Target, a FeoA domain from Pasteurellaceae: MKNNDGLKERTLNSVPEGTTCTIVKIQADDTDMENFLFSLGCFEGEEISVISRLEQNIIITIKEARYSIDSDLASAILIDG

Starting antibody Fv, with heavy (HC) and light (LC) chains each numbered sequentially: VH: QVQLVQSGAEVKKPGSSVKVSCKASGGSISKFVVSWVRQAPGQGLEWMGWIFPFFDLANYAQKFQGRVIITADESSNTAYMELNSLKSEDTAVYYCAKLKIFLAIIDSGPGPGTMEIWGQGTMVTVSS VL: DIVLTQTPLSLPVSLGDQASISCRSSQSLYFGYIGSLLHWYLQKPGQSPKLLIYKASNRASGVPDRFSGSGSGTDFTLKISRVEAEDLGVYFCSQDLPGYPITFGAGTKLELK

Co-folded model of the target and the binder:
Amino acid sequence: MKNNDGLKERTLNSVPEGTTCTIVKIQADDTDMENFLFSLGCFEGEEISVISRLEQNIIITIKEARYSIDSDLASAILIDG
Amino acid sequence: QVQLVQSGAEVKKPGSSVKVSCKASGGSISKFVVSWVRQAPGQGLEWMGWIFPFFDLANYAQKFQGRVIITADESSNTAYMELNSLKSEDTAVYYCAKLKIFLAIIDSGPGPGTMEIWGQGTMVTVSS
Amino acid sequence: DIVLTQTPLSLPVSLGDQASISCRSSQSLYFGYIGSLLHWYLQKPGQSPKLLIYKASNRASGVPDRFSGSGSGTDFTLKISRVEAEDLGVYFCSQDLPGYPITFGAGTKLELK
């Protein structure tokens, strides 16, 4: 795991199927990506669940809606865990 | 690596039905979207519909609504496309394809993706 | 439905030529950070279509760099810098904008003069 300022960062990419996490922050180099995630309701403190994993995508639930997202999007979602 | 293998060619009479199978290997059919596309001889590609088996969701192109049924069977790792009330203009090669999805809003229908892996195609000939 | 208009429908070439194929969409295919949802497939004679370019400009795995895609919004171009025999076949553009059925262009046949 990458360590930054002593903080261990975890992204949604590392979360097993069937797990519910809390979003710590959205962190991407692309502000369009951040704004898109915000439009899905991916804010700090929100619960996010990983329902299933495809090889390149994961099925998530956020704010009662279900999405299939790729690893680039998942990497921008930092979680508590 | 996912592979898709389709059932063999069929010759059908007008008014009958055909059910084409698409067996997956190297991955579970329940975990990806399978799309169906056909191509009449010498013609372009025409999307028919897709199934996302994990959610038991299927969606059909308007042209085929009411005549096409797309299903998946997890135990045999196989998707199916059944086309009813066949007409001579349904003579085509039928393809299944696995979508690589960039994002899907599951409850709003198909999301952006590409047909990354295709089956070999199944020729269906409808003649009297 | 979203209509994709390809031009030309037939493109006769000599080996080594540059080739250029156009695909025009009836509406914008832009989808935010994901990009433009326009893809290119090649179908060689007797074969299934194969993904060539996705999201306007990204080459699929194993696609030679003589293939390039460009464009955004409604106007897209596929270019082949030096046509080889293995490039002959029919090229289709396709779109998958959310909320719309998937559609294809009519195809462009790349064939020897």
């Amino acid at each position: 795991m990458k360590n930054n300022d002593g903080l261990k960062e975890r992204t949604l990419n590392s979360v097993p199927e069937g797990t519910t996490c809390t979003i710590v922050k959205i962190q991407a180099d692309d502000t369009d990506m951040e704004n898109f995630l915000f439009s899905l309701g991916c804010f700090e403190g929100e619960e996010i669940s990983v329902i299933s994993r495809l090889e390149q995508n994961i099925i998530i639930t956020i704010k009662e809606a279900r999405y299939s997202i790729d690893s680039d999007l998942a990497s921008a979602i930092l979680i508590d865990g | 690596q996912v592979q898709l293998v389709q059932s063999g060619a069929e010759v059908k009479k007008p008014g009958s039905s055909v059910k084409v199978s698409c067996k997956a290997s190297g991955g579970s059919i329940s975990k990806f979207v399978v799309s169906w596309v056909r191509q009449a001889p010498g013609q372009g590609l025409e999307w028919m519909g897709w199934i996302f088996p994990f959610f038991d969701l299927a969606n059909y192109a308007q042209k085929f609504q009411g005549r096409v049924i797309i299903t998946a069977d997890e135990s045999s790792n196989t998707a199916y496309m059944e086309l009813n009330s066949l007409k001579s203009e349904d003579t085509a090669v039928y393809y299944c394809a696995k979508l690589k999805i960039f994002l899907a809003i599951i409850d709003s229908g198909p999301g952006p993706g590409t047909m990354e892996i295709w089956g070999q195609g199944t020729m269906v000939t409808v003649s009297s | 439905d979203i209509v994709l208009t390809q031009t030309p429908l037939s493109l006769p070439v000599s080996l080594g030529d540059q080739a250029s194929i156009s695909c025009r969409s009836s509406q914008s295919l832009y989808f935010g950070y994901i990009g433009s949802l326009l893809h290119w497939y090649l179908q060689k004679p007797g074969q299934s279509p194969k993904l060539l370019i996705y999201k306007a400009s990204n080459r699929a795995s194993g696609v030679p760099d003589r293939f390039s895609g460009s464009g955004s919004g409604t106007d897209f171009t596929l270019k082949i810098s030096r046509v080889e025999a293995e490039d002959l076949g029919v090229y289709f553009c396709s779109q998958d904008l959310p909320g719309y059925p998937i559609t294809f262009g009519a195809g462009t046949k790349l064939e020897l003069k």

None of these antibodies was made or assayed, and all structures and binding effects are computed predictions.

## Step 1: HC 103 and 107, LC 33

HC L103R, HC D107G and LC Y33T together were predicted to weaken binding. Neither this variant nor the starting design could be placed reliably on the target, so no contacts explained the difference. The starting design remained the current lead.

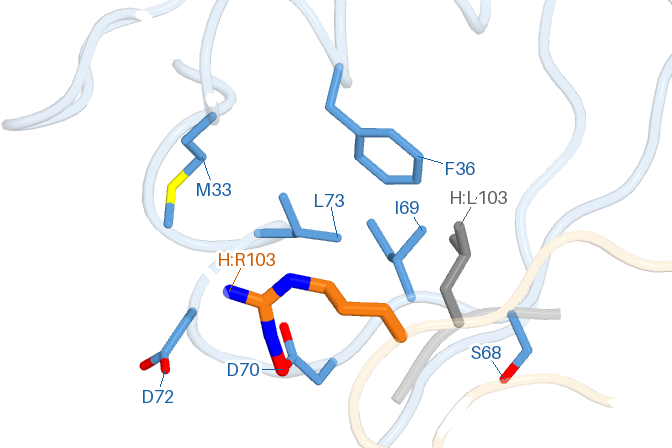
HC L103R, with the old side chain in gray, the new in orange, and target residues including Phe36, Ile69 and Leu73 in blue. The close-ups each come from a single predicted structure, whose polar contacts are dashed; the text counts only contacts that most of the models share.

## Step 2: HC 107

HC D107E left predicted affinity essentially unchanged. Glutamate, which carries the same charge on a longer side chain, formed a salt bridge with target Arg66, but the current lead offered no dependable pose for comparison. The substitution was not kept.

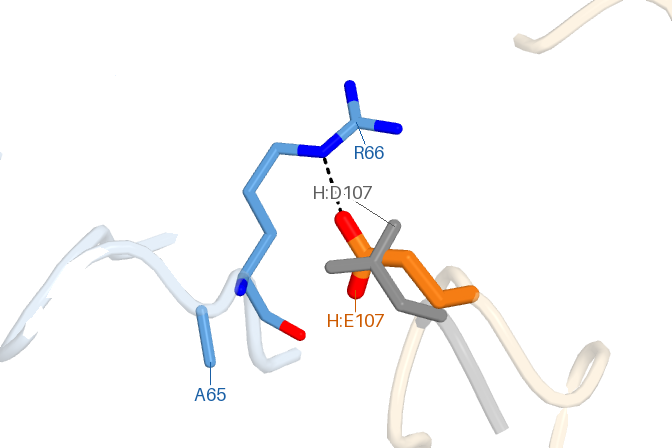
HC D107E beside target Ala65 and Arg66.

## Step 3: HC 55 and 105, LC 33

The combination of HC F55Y, HC I105Y and LC Y33L was disfavored by the calculation. It added two tyrosines to the HC loops and removed one from CDR-L1. With the binding geometry still uncertain, no structural cause could be assigned.

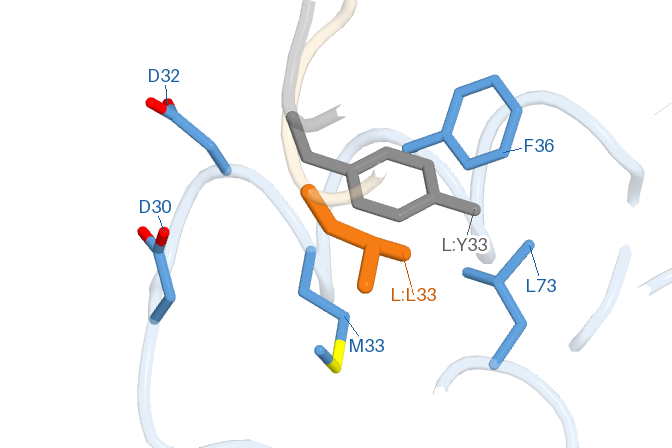
LC Y33L near target Asp32, Met33, Phe36 and Leu73.

## Step 4: HC 54, 55 and 100

With HC F54T, F55D and K100F, predicted affinity was about the same. HC Thr54 hydrogen-bonded to target Ser52, HC Asp55 formed a salt bridge with target Arg66, and HC Phe100 lay against target Gln56. These chemically reasonable pairings brought no net advantage, and the starting design was retained.

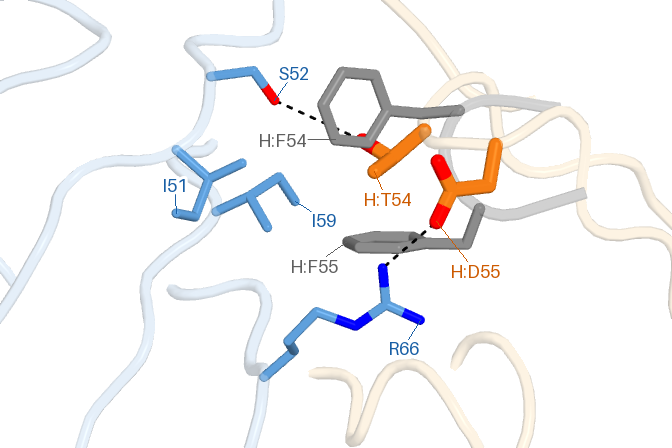
HC F54T and F55D with target Ile51, Ser52, Ile59 and Arg66.

## Step 5: HC 103 and 105, LC 30

HC L103Y, HC I105Y and LC Y30N made no appreciable difference to predicted binding and were not adopted. Two aliphatic CDR-H3 residues had become larger, more polar aromatics, but the modelled complex was too uncertain to show what they touched.

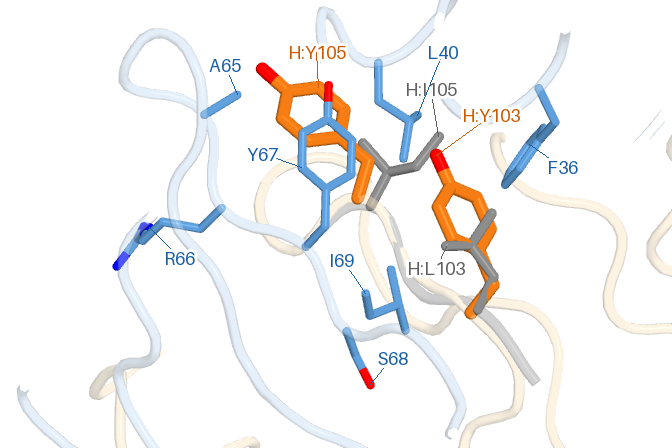
HC L103Y and I105Y near target Phe36, Leu40, Tyr67 and Ile69.

## Step 6: HC 103 and 104, LC 32

HC L103F, HC A104L and LC G32Y were predicted to strengthen binding greatly. The previously uncertain pose became well defined. HC Phe103 sat against target Phe36, Leu40, Tyr67 and Ile69, a hydrophobic patch spanning helix and strand that should suit a nonpolar ring. HC Leu104 made a main-chain hydrogen bond with the backbone of target Ser68.

LC Tyr32, supplying a side chain where glycine had none, hydrogen-bonded to target Asp32 and rested against both that residue and target Phe36. The two new rings may have helped anchor the antibody, although no substitution was tested alone. All three were carried into the current lead.

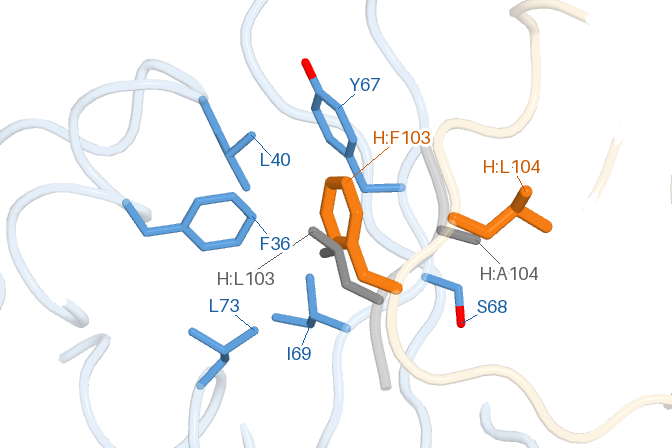
HC L103F and A104L with target Phe36, Leu40, Tyr67, Ser68 and Ile69.

## Step 7: HC 105 and 116, LC 32

After HC I105G, HC E116Y and LC Y32H, predicted affinity decreased sharply, and the pose was no longer reliable. In the current lead, HC Ile105 contacted target Tyr67, while LC Tyr32 engaged target Asp32 and Phe36. Disturbing these contacts may have outweighed any relief of repulsion between HC Glu116 and nearby target Glu55.

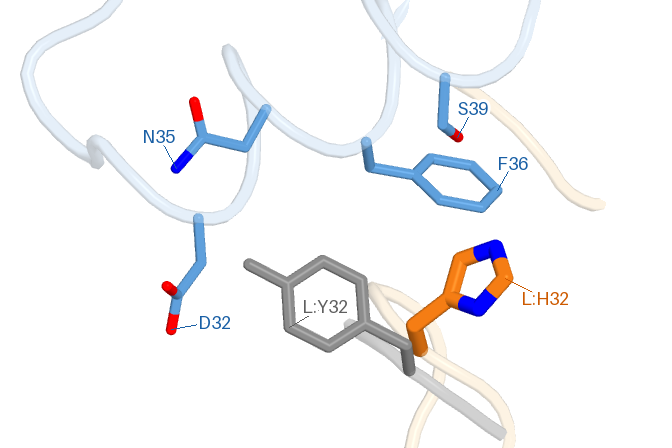
LC Y32H, superimposed on the earlier design's pose, with target Asp32, Asn35, Phe36 and Ser39.

## Step 8: HC 104

HC L104M alone gave a much higher predicted affinity and was incorporated into the current lead. Leucine and methionine made the same backbone hydrogen bond with target Ser68, so the contacts did not account for the gain. The flexible, unbranched methionine might have been easier to accommodate beside the target strand.

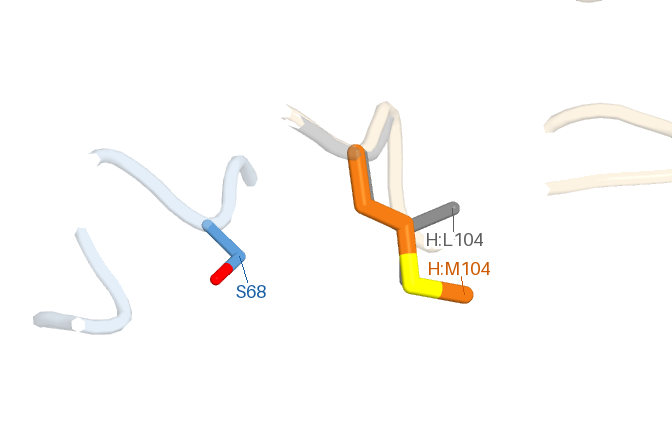
HC L104M beside target Ser68.

## Step 9: HC 55

HC F55V was predicted to weaken binding. The CDR-H2 phenylalanine had spanned target Ile59 and Arg66, whereas valine reached only Arg66. Neighboring HC Phe54 exchanged target Ile51 for Ile59, and LC Tyr33 and Ile34 lost contact with target Asp32 and Phe36, respectively. Valine was probably too small to cover the same surface.

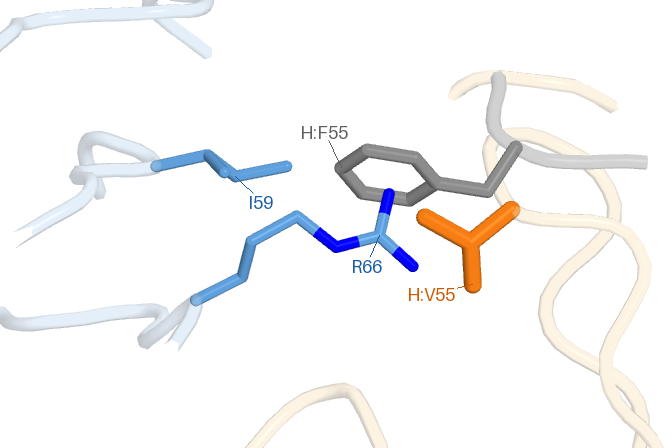
HC F55V with target Ile59 and Arg66.

## Step 10: HC 52, 55 and 105

For HC F52I, F55L and I105P, predicted affinity was lower. HC Phe52 had leaned on target Leu54, but isoleucine only grazed target Ile59. HC Leu55 kept target Ile59 and lost Arg66, while HC Pro105 preserved the contact with target Tyr67. HC Lys31 gained hydrogen bonds to the target backbone at Arg53 and Glu55, apparently too little to offset the missing rings or proline's backbone constraint.

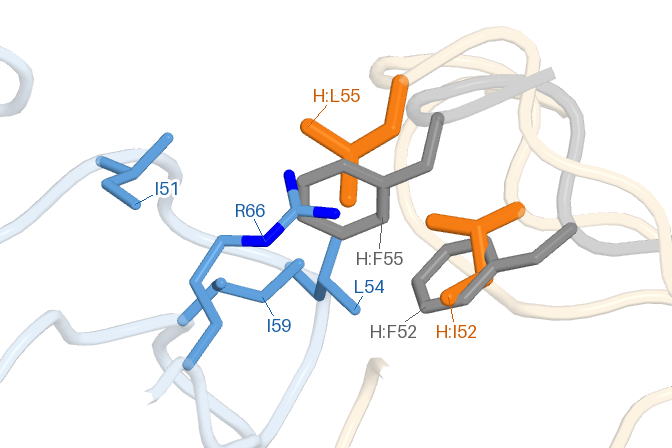
HC F55L and F52I near target Ile51, Leu54, Ile59 and Arg66.

## Step 11: HC 101

HC I101L was disfavored by the calculation. Both isomers hydrogen-bonded through their backbone to target Asn57, and HC Phe32 gained a contact with target Glu55. The contacts therefore left the cost of moving the side-chain branch unexplained.

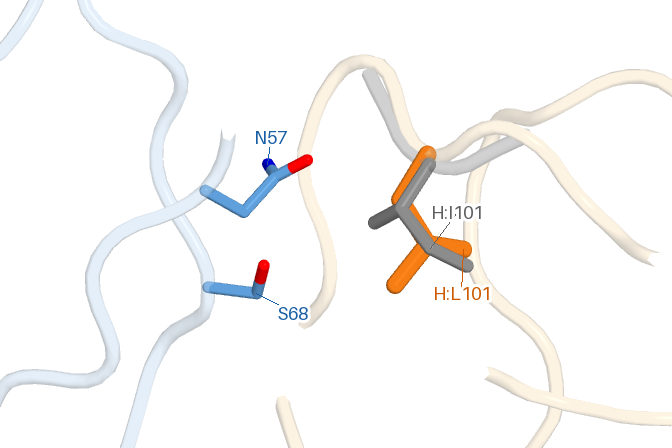
HC I101L beside target Asn57 and Ser68.

## Step 12: HC 103

HC F103Y was predicted to weaken binding severely. Phenylalanine had contacted target Phe36, Leu40, Tyr67 and Ile69, but tyrosine retained only Phe36. HC Phe54 also parted from target Ile51, LC Phe31 parted from target Phe36, and LC Tyr32 lost its hydrogen bond to target Asp32. The hydrophobic patch seemingly could not accommodate the added hydroxyl, a group that is costly to bury without a polar partner.

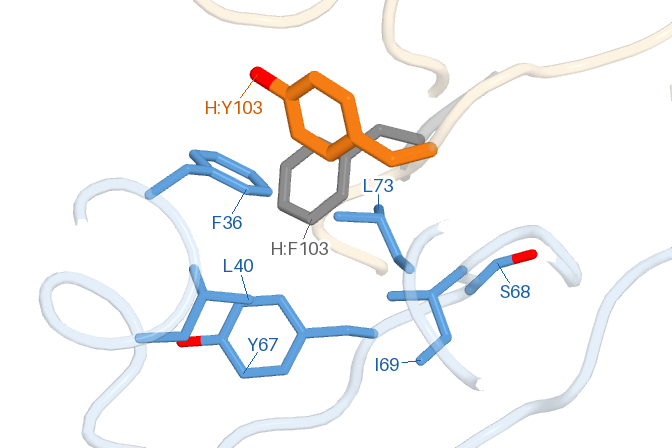
HC F103Y with target Phe36, Leu40, Tyr67 and Ile69.

## Step 13: LC 34

With LC I34N, predicted affinity decreased. Isoleucine had lain against target Phe36, whereas asparagine merely brushed target Asp70. LC Tyr30 replaced LC Tyr32 in hydrogen bonding to target Asp32, and HC Phe54 lost target Ile51. A polar amide was probably a poorer partner for the target's aromatic ring.

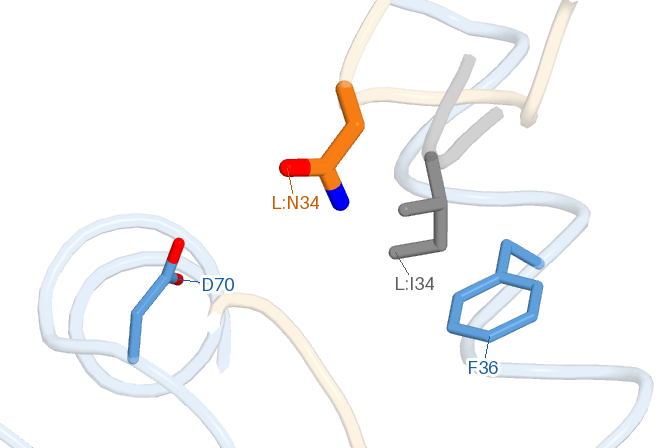
LC I34N near target Phe36 and Asp70.

## Step 14: HC 105

HC I105F lowered predicted affinity. Either side chain contacted target Tyr67. HC Asp107 gained packing and a hydrogen bond with target Arg66, the latter to its backbone, but LC Tyr32 lost both kinds of contact with target Asp32. The bulkier residue may have shifted the antibody at the expense of CDR-L1.

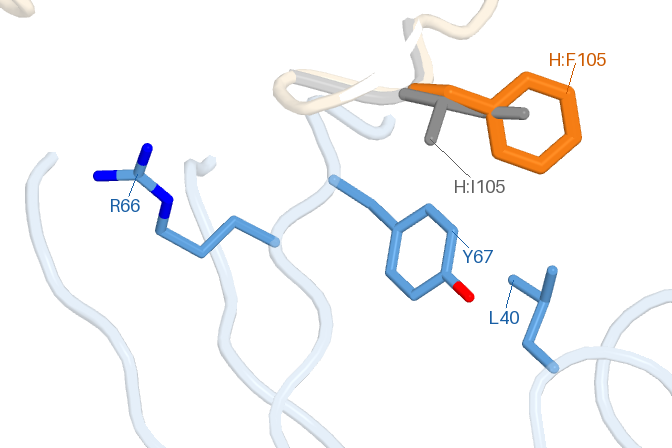
HC I105F with target Leu40, Arg66 and Tyr67.

## Step 15: HC 31, 102 and 112

Together, HC K31D, F102Y and P112I were disfavored by the calculation. HC residue 31 still touched target Leu54, HC 102 remained marginal near target Asn57, Ser68 and Asp70, and HC 112 made no persistent contact in either form. LC Ile34 lost target Phe36. Charge reversal near an acidic target, or loss of proline's rigidity, could have contributed, but neither was isolated.

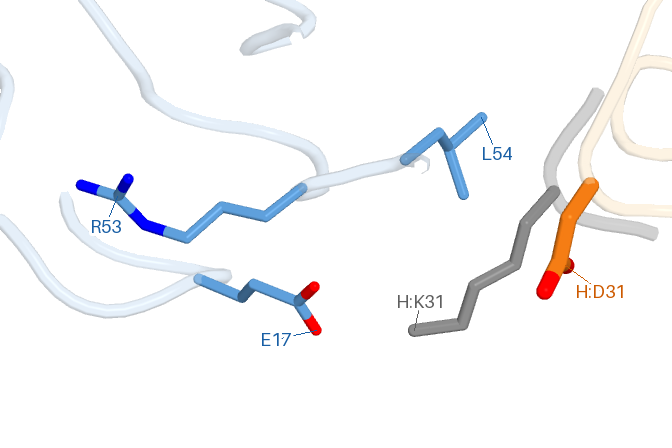
HC K31D near target Glu17, Arg53 and Leu54.

## Step 16: HC 52 and 103, LC 33

HC F52P, HC F103Y and LC Y33S gave a far lower predicted affinity and no trustworthy pose. The variant lacked the rings that had joined HC Phe52 to target Leu54 and LC Tyr33 to target Asp32, Met33, Phe36 and Leu73. Because HC F103Y was already strongly disfavored alone, the cost of the other substitutions remained unknown.

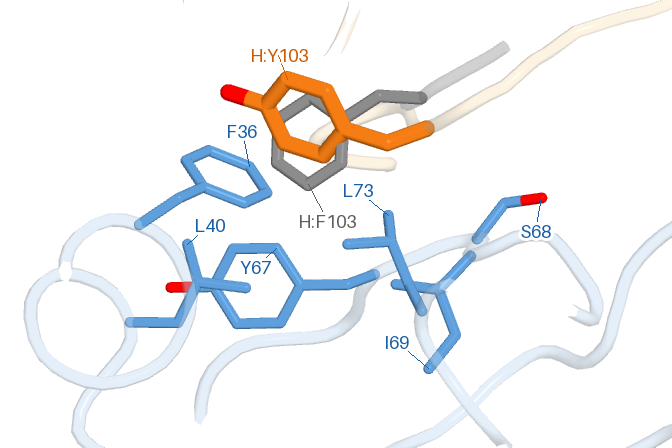
HC F103Y alongside target Phe36, Leu40, Tyr67, Ile69 and Leu73.

## Step 17: HC 101, 105 and 106

HC I101V, I105D and I106M were predicted to weaken binding. Local contacts persisted: HC Val101 with target Asn57, HC Asp105 with target Tyr67, and HC Met106 with target Arg66 and Tyr67, backbone hydrogen bonds included. HC Lys100 gained target Gln56, but HC Phe54 lost target Ile51 and LC Tyr32 disengaged from target Asp32. Those losses, or a carboxylate placed against an aromatic ring, may have been responsible.

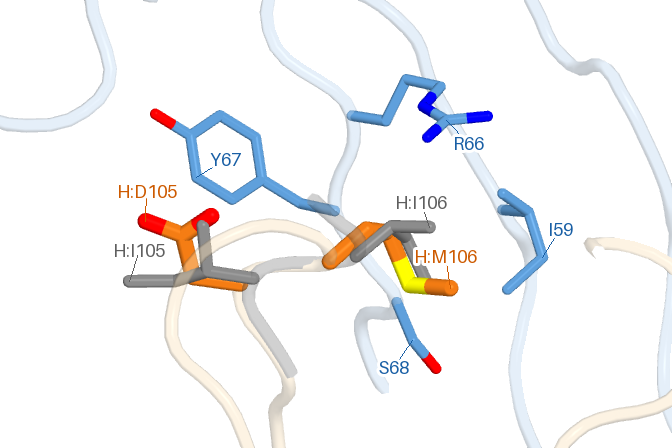
HC I106M and I105D with target Ile59, Arg66, Tyr67 and Ser68.

## Resulting design and target preferences

The best design came from step 8. It carried HC L103F, HC A104M and LC G32Y, and had a confidently modelled interface and far higher predicted affinity than the start.

Its sequence: VH: QVQLVQSGAEVKKPGSSVKVSCKASGGSISKFVVSWVRQAPGQGLEWMGWIFPFFDLANYAQKFQGRVIITADESSNTAYMELNSLKSEDTAVYYCAKLKIFFMIIDSGPGPGTMEIWGQGTMVTVSS VL: DIVLTQTPLSLPVSLGDQASISCRSSQSLYFYYIGSLLHWYLQKPGQSPKLLIYKASNRASGVPDRFSGSGSGTDFTLKISRVEAEDLGVYFCSQDLPGYPITFGAGTKLELK

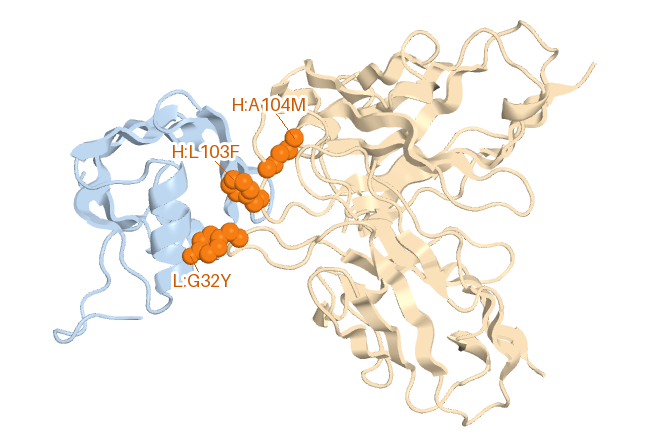
The whole final complex, with the target in pale blue, the antibody in pale orange and side chains differing from the start as orange spheres.

The predictions favored a nonpolar aromatic ring, phenylalanine, at HC 103 against target Phe36, Leu40, Tyr67 and Ile69. LC Phe31, Tyr32, Tyr33 and Ile34 gathered around target Phe36, with LC Tyr32 also hydrogen-bonding to target Asp32. CDR-H3 paired with a target strand through backbone bonds from HC Met104 to Ser68 and from HC Ile106 to Arg66. Methionine was strongly preferred to leucine at HC 104, and isoleucine was preferred to phenylalanine at HC 105 and to leucine at HC 101.

Around this core, HC Phe52, Phe54 and Phe55 covered the target strands near Ile51, Leu54 and Ile59. Salt bridges linked HC Lys98 to target Glu55 and HC Asp107 to target Arg66, although their contributions were not established. The calculations argued most clearly against a hydroxyl on HC Phe103, and also against shrinking HC Phe55 or making LC Ile34 polar. New hydrogen bonds elsewhere did not rescue variants that gave up existing packing.